Biochemist: The target is a core-binding (CB) domain-containing protein from Arthrobacter sp. U41.

Target sequence: MGQTKSVRAGTYIDPKSAAGMTVAALYELWIDRIKSVGASGRRAATPKTIQGYEWLYARLIKPYWQDYPLSTVTYAGVARWTQNMKGVAGSTASSDTRARASKQLSRMLDHAVGLKVLGVNPAKDSAGGT

Starting minibinder: MKRKKPTPEQIKKLRPHLLFDDFEYEIFAGDPDPPFDTTTPAGRRLRRLLKEGASLDEIIAEL

The two are predicted to dock like this:
């Protein structure tokens, strides 16, 4: 039974729900923002841009991260995932693809910092700044 | 699991119809749902053909 609050509560995120928020829940908030007002808050992203984010999430981010609480995302975990990321057929994803997926995860985590549900972006920690 | 690598010429013809301009074919050749731009009729057609087993040459011929 769902014991945490739904992330459907618009802009309000109660502090207890923030502590337990998963990457999947963050993604839903982030992609909704991208669709409505864009990354900058000025303008919705284009349909092509949205499809790109949805593809990268569904194929590369979600399978690994969806159930991780944000508090468990570490620089080392992101680095390991980036190095081992594989395509559907089991080939290692290209360096460009890995960079795109890692950048998207980092942008989602930046949004979590902006929402005050995360204190720092672990993908950008000084140890993670490679 | 091995896929034929597309030629630079084939990539150039596909690139306008992909979600990412610099996506390498090795990833999407093994993906049953490759990252085509489905906001256009051309992108939707190409995605469907690849999912149905069309070769790269057959897909490019539909452009």
């Amino acid at each position: 039974m769902g014991q945490t609050k739904s992330v459907r509560a618009g802009t309000y995120i109660d502090p207890k729900s923030a502590a337990g928020m998963t990457v999947a829940a963050l993604y839903e908030l982030w992609i909704d923002r991208i669709k409505s007002v864009g990354a900058s808050g000025r303008r919705a992203a284009t349909p092509k841009t949205i499809q790109g984010y949805e593809w990268l999430y569904a194929r590369l981010i979600k399978p690994y991260w969806q159930d991780y609480p944000l508090s468990t995302v570490t620089y080392a975990g992101v680095a390991r995932w980036t190095q081992n990321m594989k395509g559907v057929a089991g080939s290692t994803a290209s360096s460009d693809t890995r960079a795109r997926a890692s950048k998207q995860l980092s942008r989602m985590l930046d949004h979590a910092v902006g929402l005050k549900v995360l204190g720092v972006n672990p993908a950008k920690d000084s140890a993670g700044g490679t | 699991m091995k896929r034929k690598k597309p030629t630079p010429e084939q990539i150039k013809k596909l690139r306008p119809h992909l979600l990412f301009d610099d996506f390498e074919y090795e990833i999407f050749a093994g993906d049953p749902d490759p990252p085509f731009d489905t906001t256009t009729p051309a992108g939707r057609r190409l995605r469907r053909l690849l999912k149905e087993g069309a070769s790269l040459d057959e897909i490019i011929a539909e452009l």

Structural biologist: All the structures and binding outcomes here are computed predictions, and none has been measured.

Biochemist: The first step changes the binder by D21→E, F23→M, D33→K and P35→F. D21 grazes target R100, F23 rests on target W55 and T97, and W55 also meets P35 and a backbone hydrogen bond from D33. Which way does affinity shift?

Structural biologist: Downward, by prediction, so the start remains the incumbent, our best design so far. The variant has no reliable pose. Disturbing the surroundings of target W55 may matter, but no single change can be blamed.

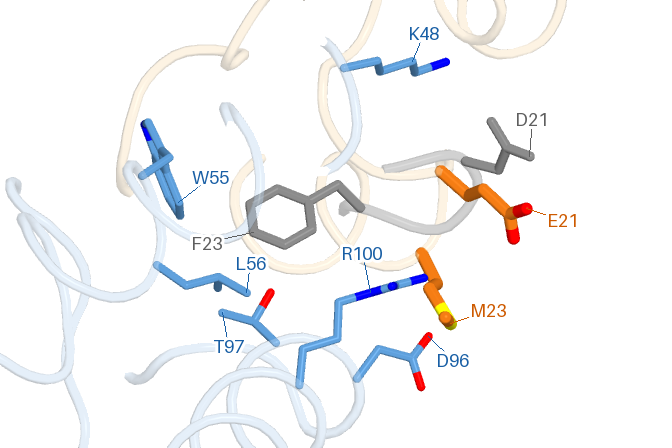
F23→M and D21→E are overlaid on the earlier pose, old side chains gray and new ones orange, with target residues including W55, T97 and R100 in blue. The close-ups each come from a single predicted structure, whose polar contacts are dashed; a bond that most other predictions lack is treated as absent in the text.

Biochemist: Binder A54 is a loop residue with no steady target contact. Does binding rise after A54→S?

Structural biologist: No, predicted binding stays about flat, and the incumbent stands. Serine finds no lasting partner either, which probably explains it.

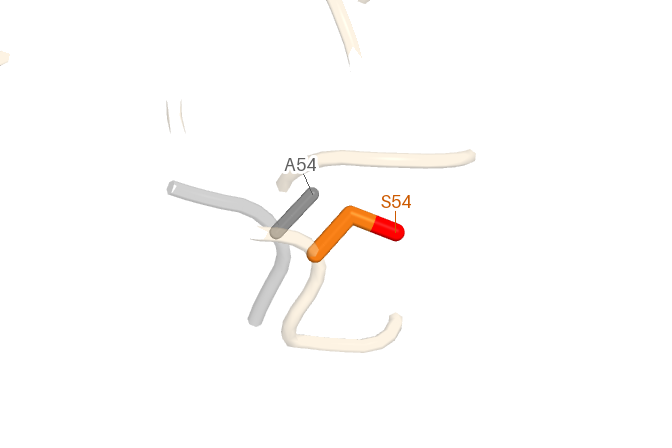
A54→S is shown with no target residue near enough to draw.

Biochemist: Binder loop residue F36 only brushes target Q51. What happens to binding with F36→A?

Structural biologist: It is predicted to go up, and the change is kept. Alanine still brushes Q51. Binder E24 and D37 gain hydrogen bonds to target S94 and Q51 respectively, and binder F28 settles on target W55, while binder T39 leaves target P47. Removing a bulky, little-used ring may let other residues seat better.

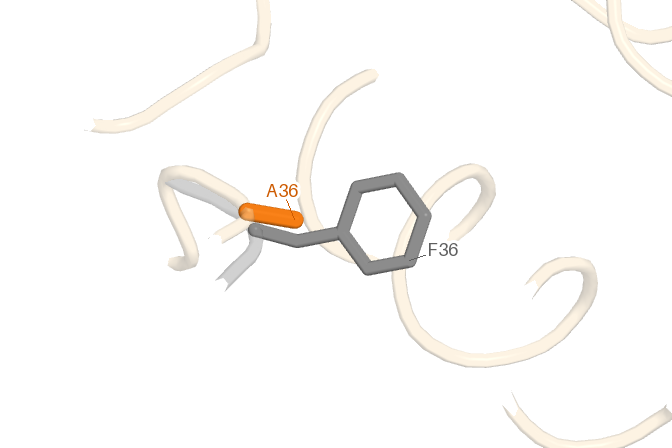
F36→A is shown with no target residue in drawing range.

Biochemist: I27, in the binder's second helix, lies against target S94. What does I27→V do to the strength of the complex?

Structural biologist: It strengthens it in the prediction, giving a new incumbent. Valine only skims target S91, and binder T39 returns to target P47. A smaller branched side chain may fit more easily beside this target loop.

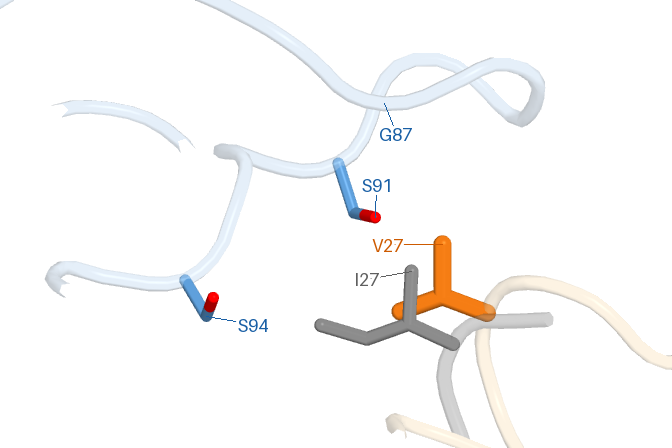
I27→V appears with target G87, S91 and S94.

Biochemist: Binder loop residue E24 leans on target S94. In which direction does E24→D move affinity?

Structural biologist: Predicted affinity drops, so E24 stays. Aspartate keeps that packing and hydrogen-bonds to target T97 and to the side chain and backbone of S94. However, binder D33 loses a backbone hydrogen bond to target R59, and binder T39 loses target P47. The shorter reach may gain local bonds at the expense of fit elsewhere.

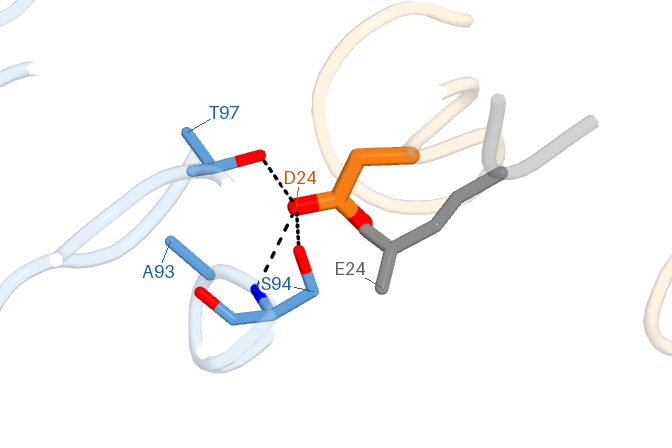
E24→D appears with target A93, S94 and T97.

Biochemist: Now take K12→E, D21→P, E24→D and E26→D together. Binder K12 and E26, in the first and second helices, have no steady partners; D21 grazes target R100, and E24 rests on target S94. Does binding rise?

Structural biologist: Yes, it is predicted to, and all four carry forward. P21 packs against target R100, D24 hydrogen-bonds to target S94 and T97, and D26 makes a backbone hydrogen bond to target S91. Other contacts shift both ways: binder V27 gains target A93, for instance, while binder F20 loses target G52. Since E24→D alone does worse, its companions seem to accommodate or outweigh it, though their contributions cannot be separated.

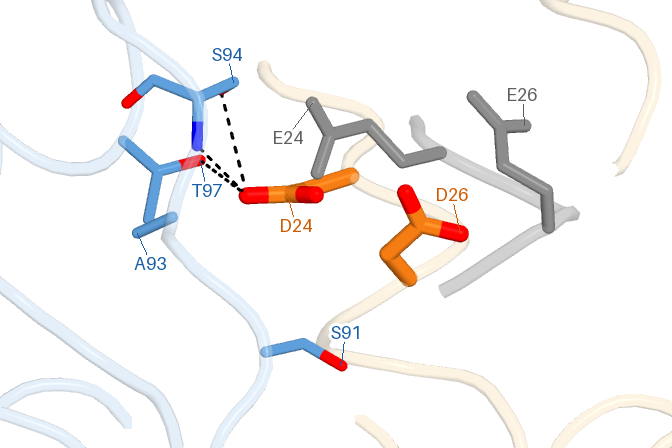
E24→D and E26→D appear with target S91, A93, S94 and T97.

Biochemist: Binder loop residue L18 makes a backbone hydrogen bond to target K48. What happens in the L18→F variant?

Structural biologist: Computed binding goes up, and it becomes the incumbent. F18 itself hardly meets K48. Binder F20 regains target G52 and binder V27 nestles against target G87 and S91, while binder D22 stops packing against target R100. The benefit looks indirect, perhaps through a shift in the loop.

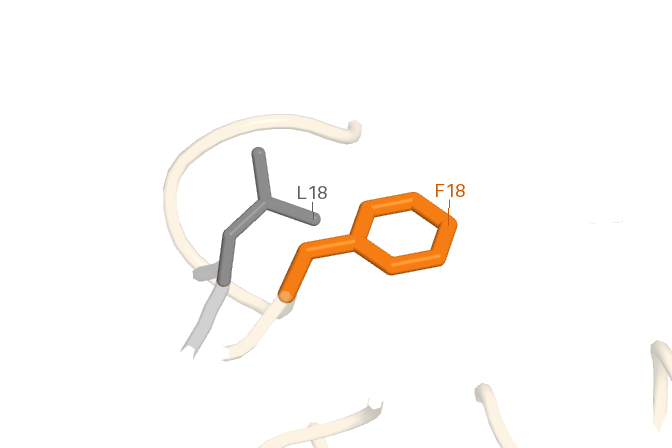
L18→F is shown with no target residue close enough to include.

Biochemist: Binder loop residue P32 sits against target V88. What does P32→F do to the complex?

Structural biologist: It weakens it greatly in the prediction, so proline stays. Phenylalanine finds no steady contact, binder V27 loses target S91, and binder D31 loses target W55. Proline's compact ring probably both fits V88 and shapes the loop.

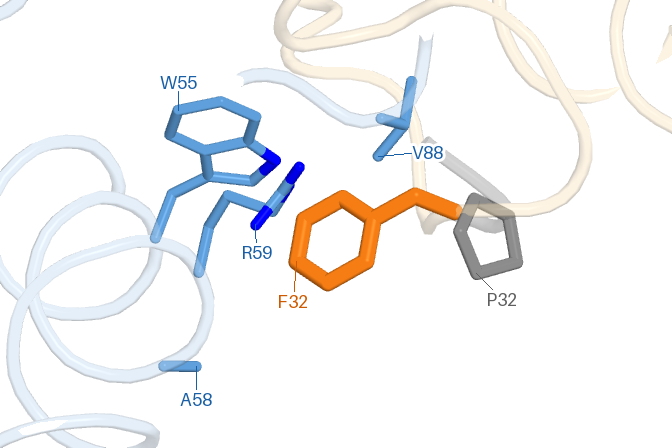
P32→F appears with target W55, A58, R59 and V88.

Biochemist: Binder V27 touches target G87, S91 and A93, and binder loop residue T39 touches target P47. Where does affinity go with V27→T and T39→Q?

Structural biologist: Sharply downward, as modelled, and neither is kept. No dependable pose emerges. Threonine puts a hydroxyl where valine has a methyl, which may spoil the packing, but the longer glutamine could also be responsible.

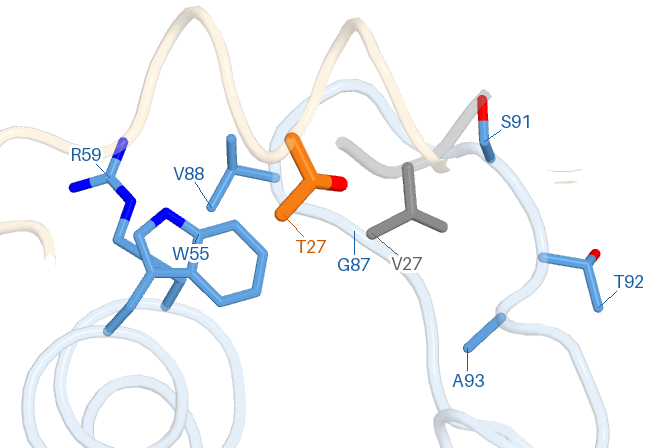
V27→T is overlaid on the earlier pose, among target residues including G87, S91 and A93.

Biochemist: Binder loop residue P35 lies on target W55. Does binding rise after P35→D?

Structural biologist: No, predicted binding falls steeply, and the incumbent holds. The variant cannot be placed with confidence. Proline rings pack well on aromatic surfaces, so a charged, more flexible aspartate is probably a poor substitute.

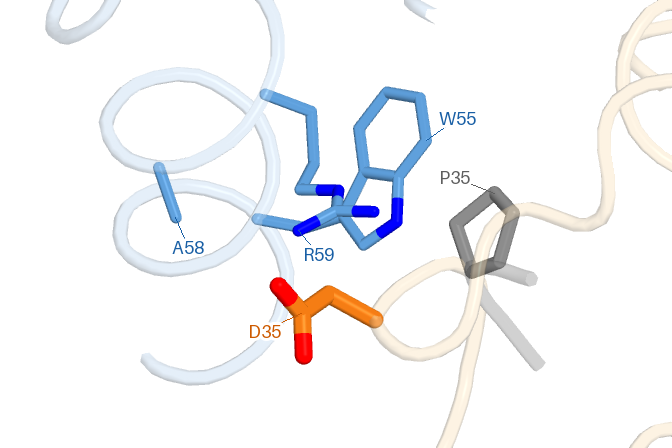
P35→D is overlaid on the earlier pose, with target W55, A58 and R59.

Biochemist: In the incumbent, D26 now only brushes target S91. What happens with D26→I?

Structural biologist: Binding is expected to go far down, so D26 remains. Isoleucine also brushes S91, but binder V27 loses target G87 and S91, and binder D31 loses target W55. Aspartate may help position this short helix, which would matter despite its light contact.

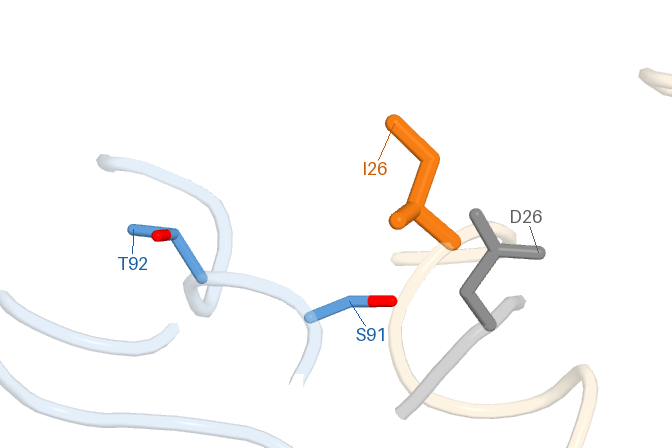
D26→I appears with target S91 and T92.

Biochemist: Binder L19 packs against target Q51 and G52, D26 skims target S91, G30 skims target A89, and P32 rests on target V88. What do L19→I, D26→S, G30→W and P32→D together do to the complex?

Structural biologist: They weaken it considerably, by prediction, and are dropped. I19 keeps only Q51, S26 and W30 have no steady partners, and D32 just reaches target A89. Binder D24 loses its hold on target S94, which new contacts from binder F23 and D37 apparently cannot offset. The step isolates no one cause.

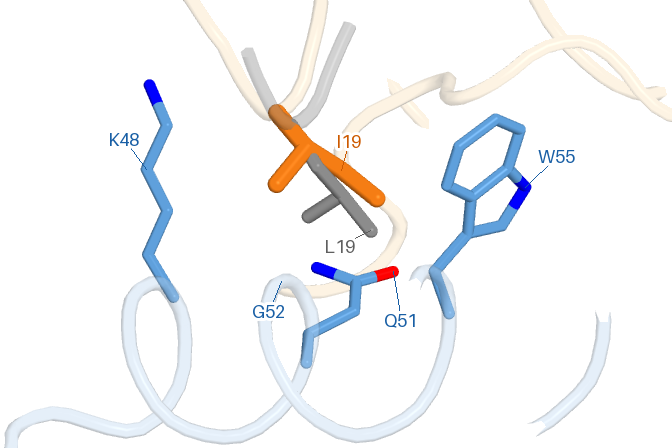
L19→I appears with target K48, Q51, G52 and W55.

Biochemist: Beside binder L19 on target Q51 and G52, its loop neighbour F20 contacts target G52, W55, L56 and R100. Which way do L19→E and F20→I shift affinity?

Structural biologist: Far downward in the prediction, leaving the incumbent in place. There is no trustworthy pose to inspect. Adding a charge and removing an aromatic ring could each undermine packing along this target helix.

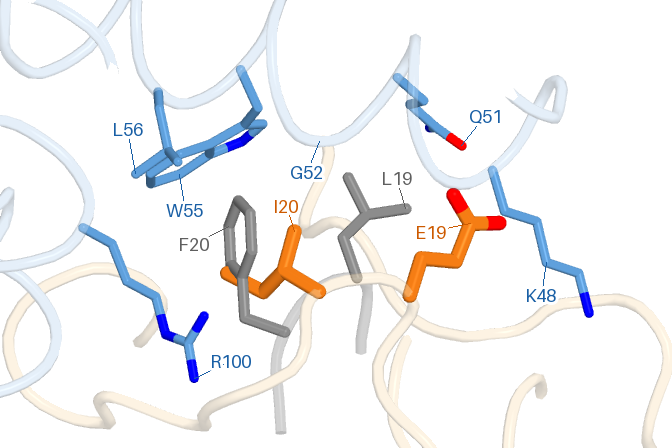
L19→E and F20→I appear with target residues including Q51, G52, W55, L56 and R100.

Biochemist: Binder loop residue D31 touches target W55, R59 and V88 and forms a salt bridge with R59; P32 also touches V88. Does binding rise after D31→E and P32→R?

Structural biologist: No, computed binding falls a long way, and both are discarded. E31 keeps W55 and V88 but loses the salt bridge, while R32 brings positive charge near target R59. Binder F28 also leaves W55, among other losses. Poorer charge pairing is a plausible cause, as is losing the proline.

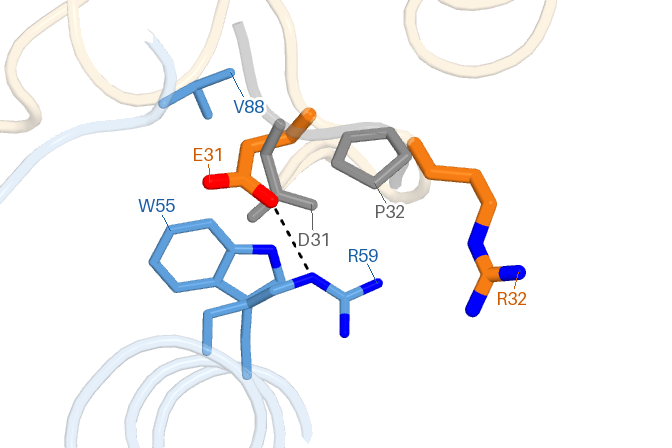
D31→E and P32→R appear with target W55, R59 and V88.

Biochemist: Binder D24 packs against and hydrogen-bonds to target S94 and T97. What happens with D24→L?

Structural biologist: Predicted binding goes down heavily, so aspartate stays. The pose becomes uncertain. Leucine is similar in shape, but its side chain cannot form hydrogen bonds, suggesting that this spot needs a polar partner.

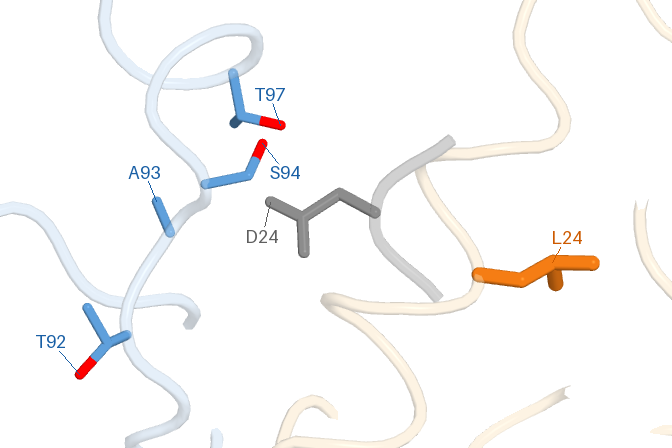
D24→L is overlaid on the earlier pose, with target T92, A93, S94 and T97.

Biochemist: Return to binder L19, resting on target Q51 and G52. What does L19→Y do to the strength of the complex?

Structural biologist: The modelled complex is much weaker, and leucine is retained. Tyrosine keeps both contacts and adds target W55, but binder T38 loses its backbone hydrogen bond to Q51, and binder T39 loses target P47. The larger ring may displace that stretch of the binder.

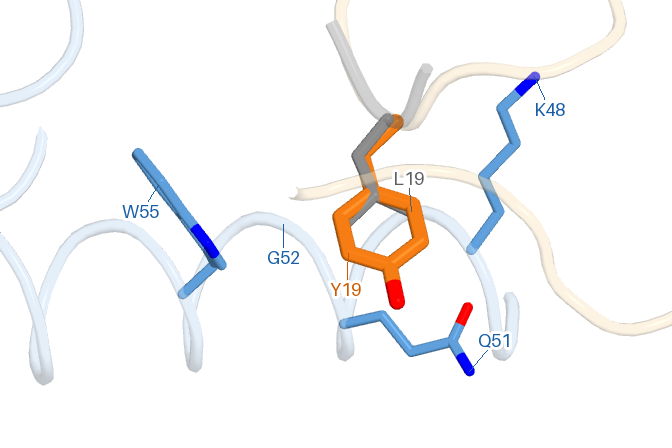
L19→Y appears with target K48, Q51, G52 and W55.

Biochemist: Binder V27 sits among target G87, S91 and A93. In which direction does V27→N take affinity?

Structural biologist: Steeply downward, by prediction, so valine remains. Asparagine merely grazes target V88 and S91. Binder D33 regains its backbone hydrogen bond to target R59, but binder D24 loses its bonds to target S94 and T97. A small nonpolar side chain here may keep that polar network aligned.

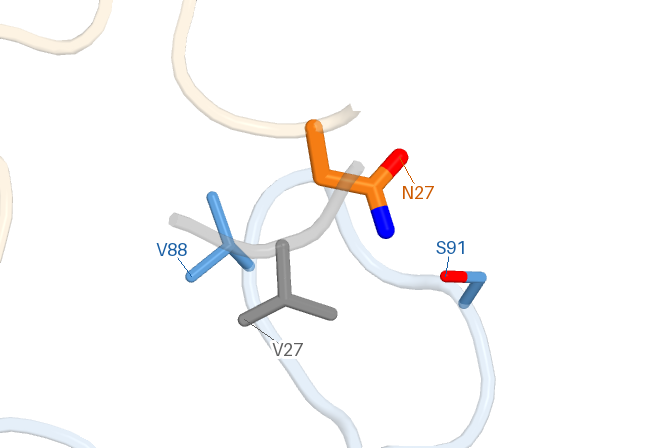
V27→N appears with target V88 and S91, the old binder overlaid on the new pose.

Biochemist: Binder A29, in the second helix, has no steady target contact, and loop residue G30 lightly touches target A89. Does binding rise after A29→M and G30→R?

Structural biologist: Yes, predicted binding rises, and both are kept. R30 hydrogen-bonds to target S91, while M29 has no steady partner. The new bond may help, but neither change is tested alone.

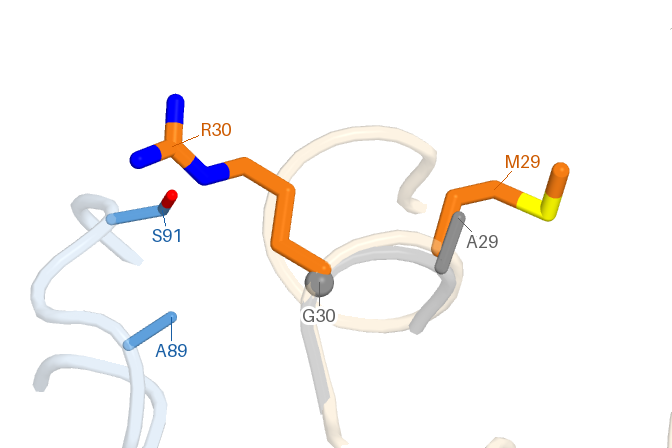
G30→R and A29→M appear with target A89 and S91.

Biochemist: Which design is best overall?

Structural biologist: This incumbent, carrying K12→E, L18→F, D21→P, E24→D, E26→D, I27→V, A29→M, G30→R and F36→A. It is predicted to bind far better than the start, with a confidently modelled interface.

Final sequence: MKRKKPTPEQIEKLRPHFLFPDFDYDVFMRDPDPPADTTTPAGRRLRRLLKEGASLDEIIAEL

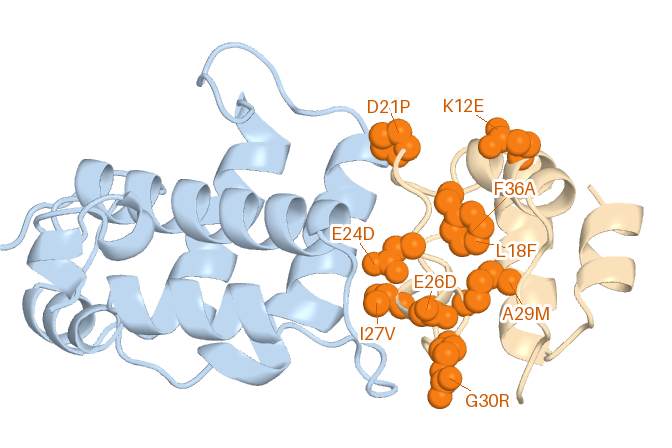
The whole final complex shows the target in pale blue and the binder in pale orange, with side chains that differ from the start as orange spheres.

Biochemist: What does this target want from a binder?

Structural biologist: The predictions favor nonpolar packing along the target helix bearing Q51, G52, W55 and L56, supplied by leucine at binder 19 and the rings of binder F20, F28 and P35. Around these, binder aspartates 22, 31 and 37 pair with target R100, R59 and K48 respectively, while binder T38 and T39 meet target Q51 and P47.

Against the target's loop from G87 to S94, they favor compact nonpolar residues, binder V27 and P32, alongside hydrogen bonding from binder D24, D26 and R30. D24 comes with a caveat, since it appears in an improvement only with other changes. Alanine is preferred to phenylalanine at binder 36, and phenylalanine to leucine at 18, apparently through indirect effects.

On the binder, the predictions argue against tyrosine at 19, leucine at 24, isoleucine at 26, asparagine at 27, phenylalanine at 32 and aspartate at 35, and more tentatively against positive charge beside target R59. They favor side chains that preserve the fit of the whole interface, since a contact gained locally can come with losses elsewhere.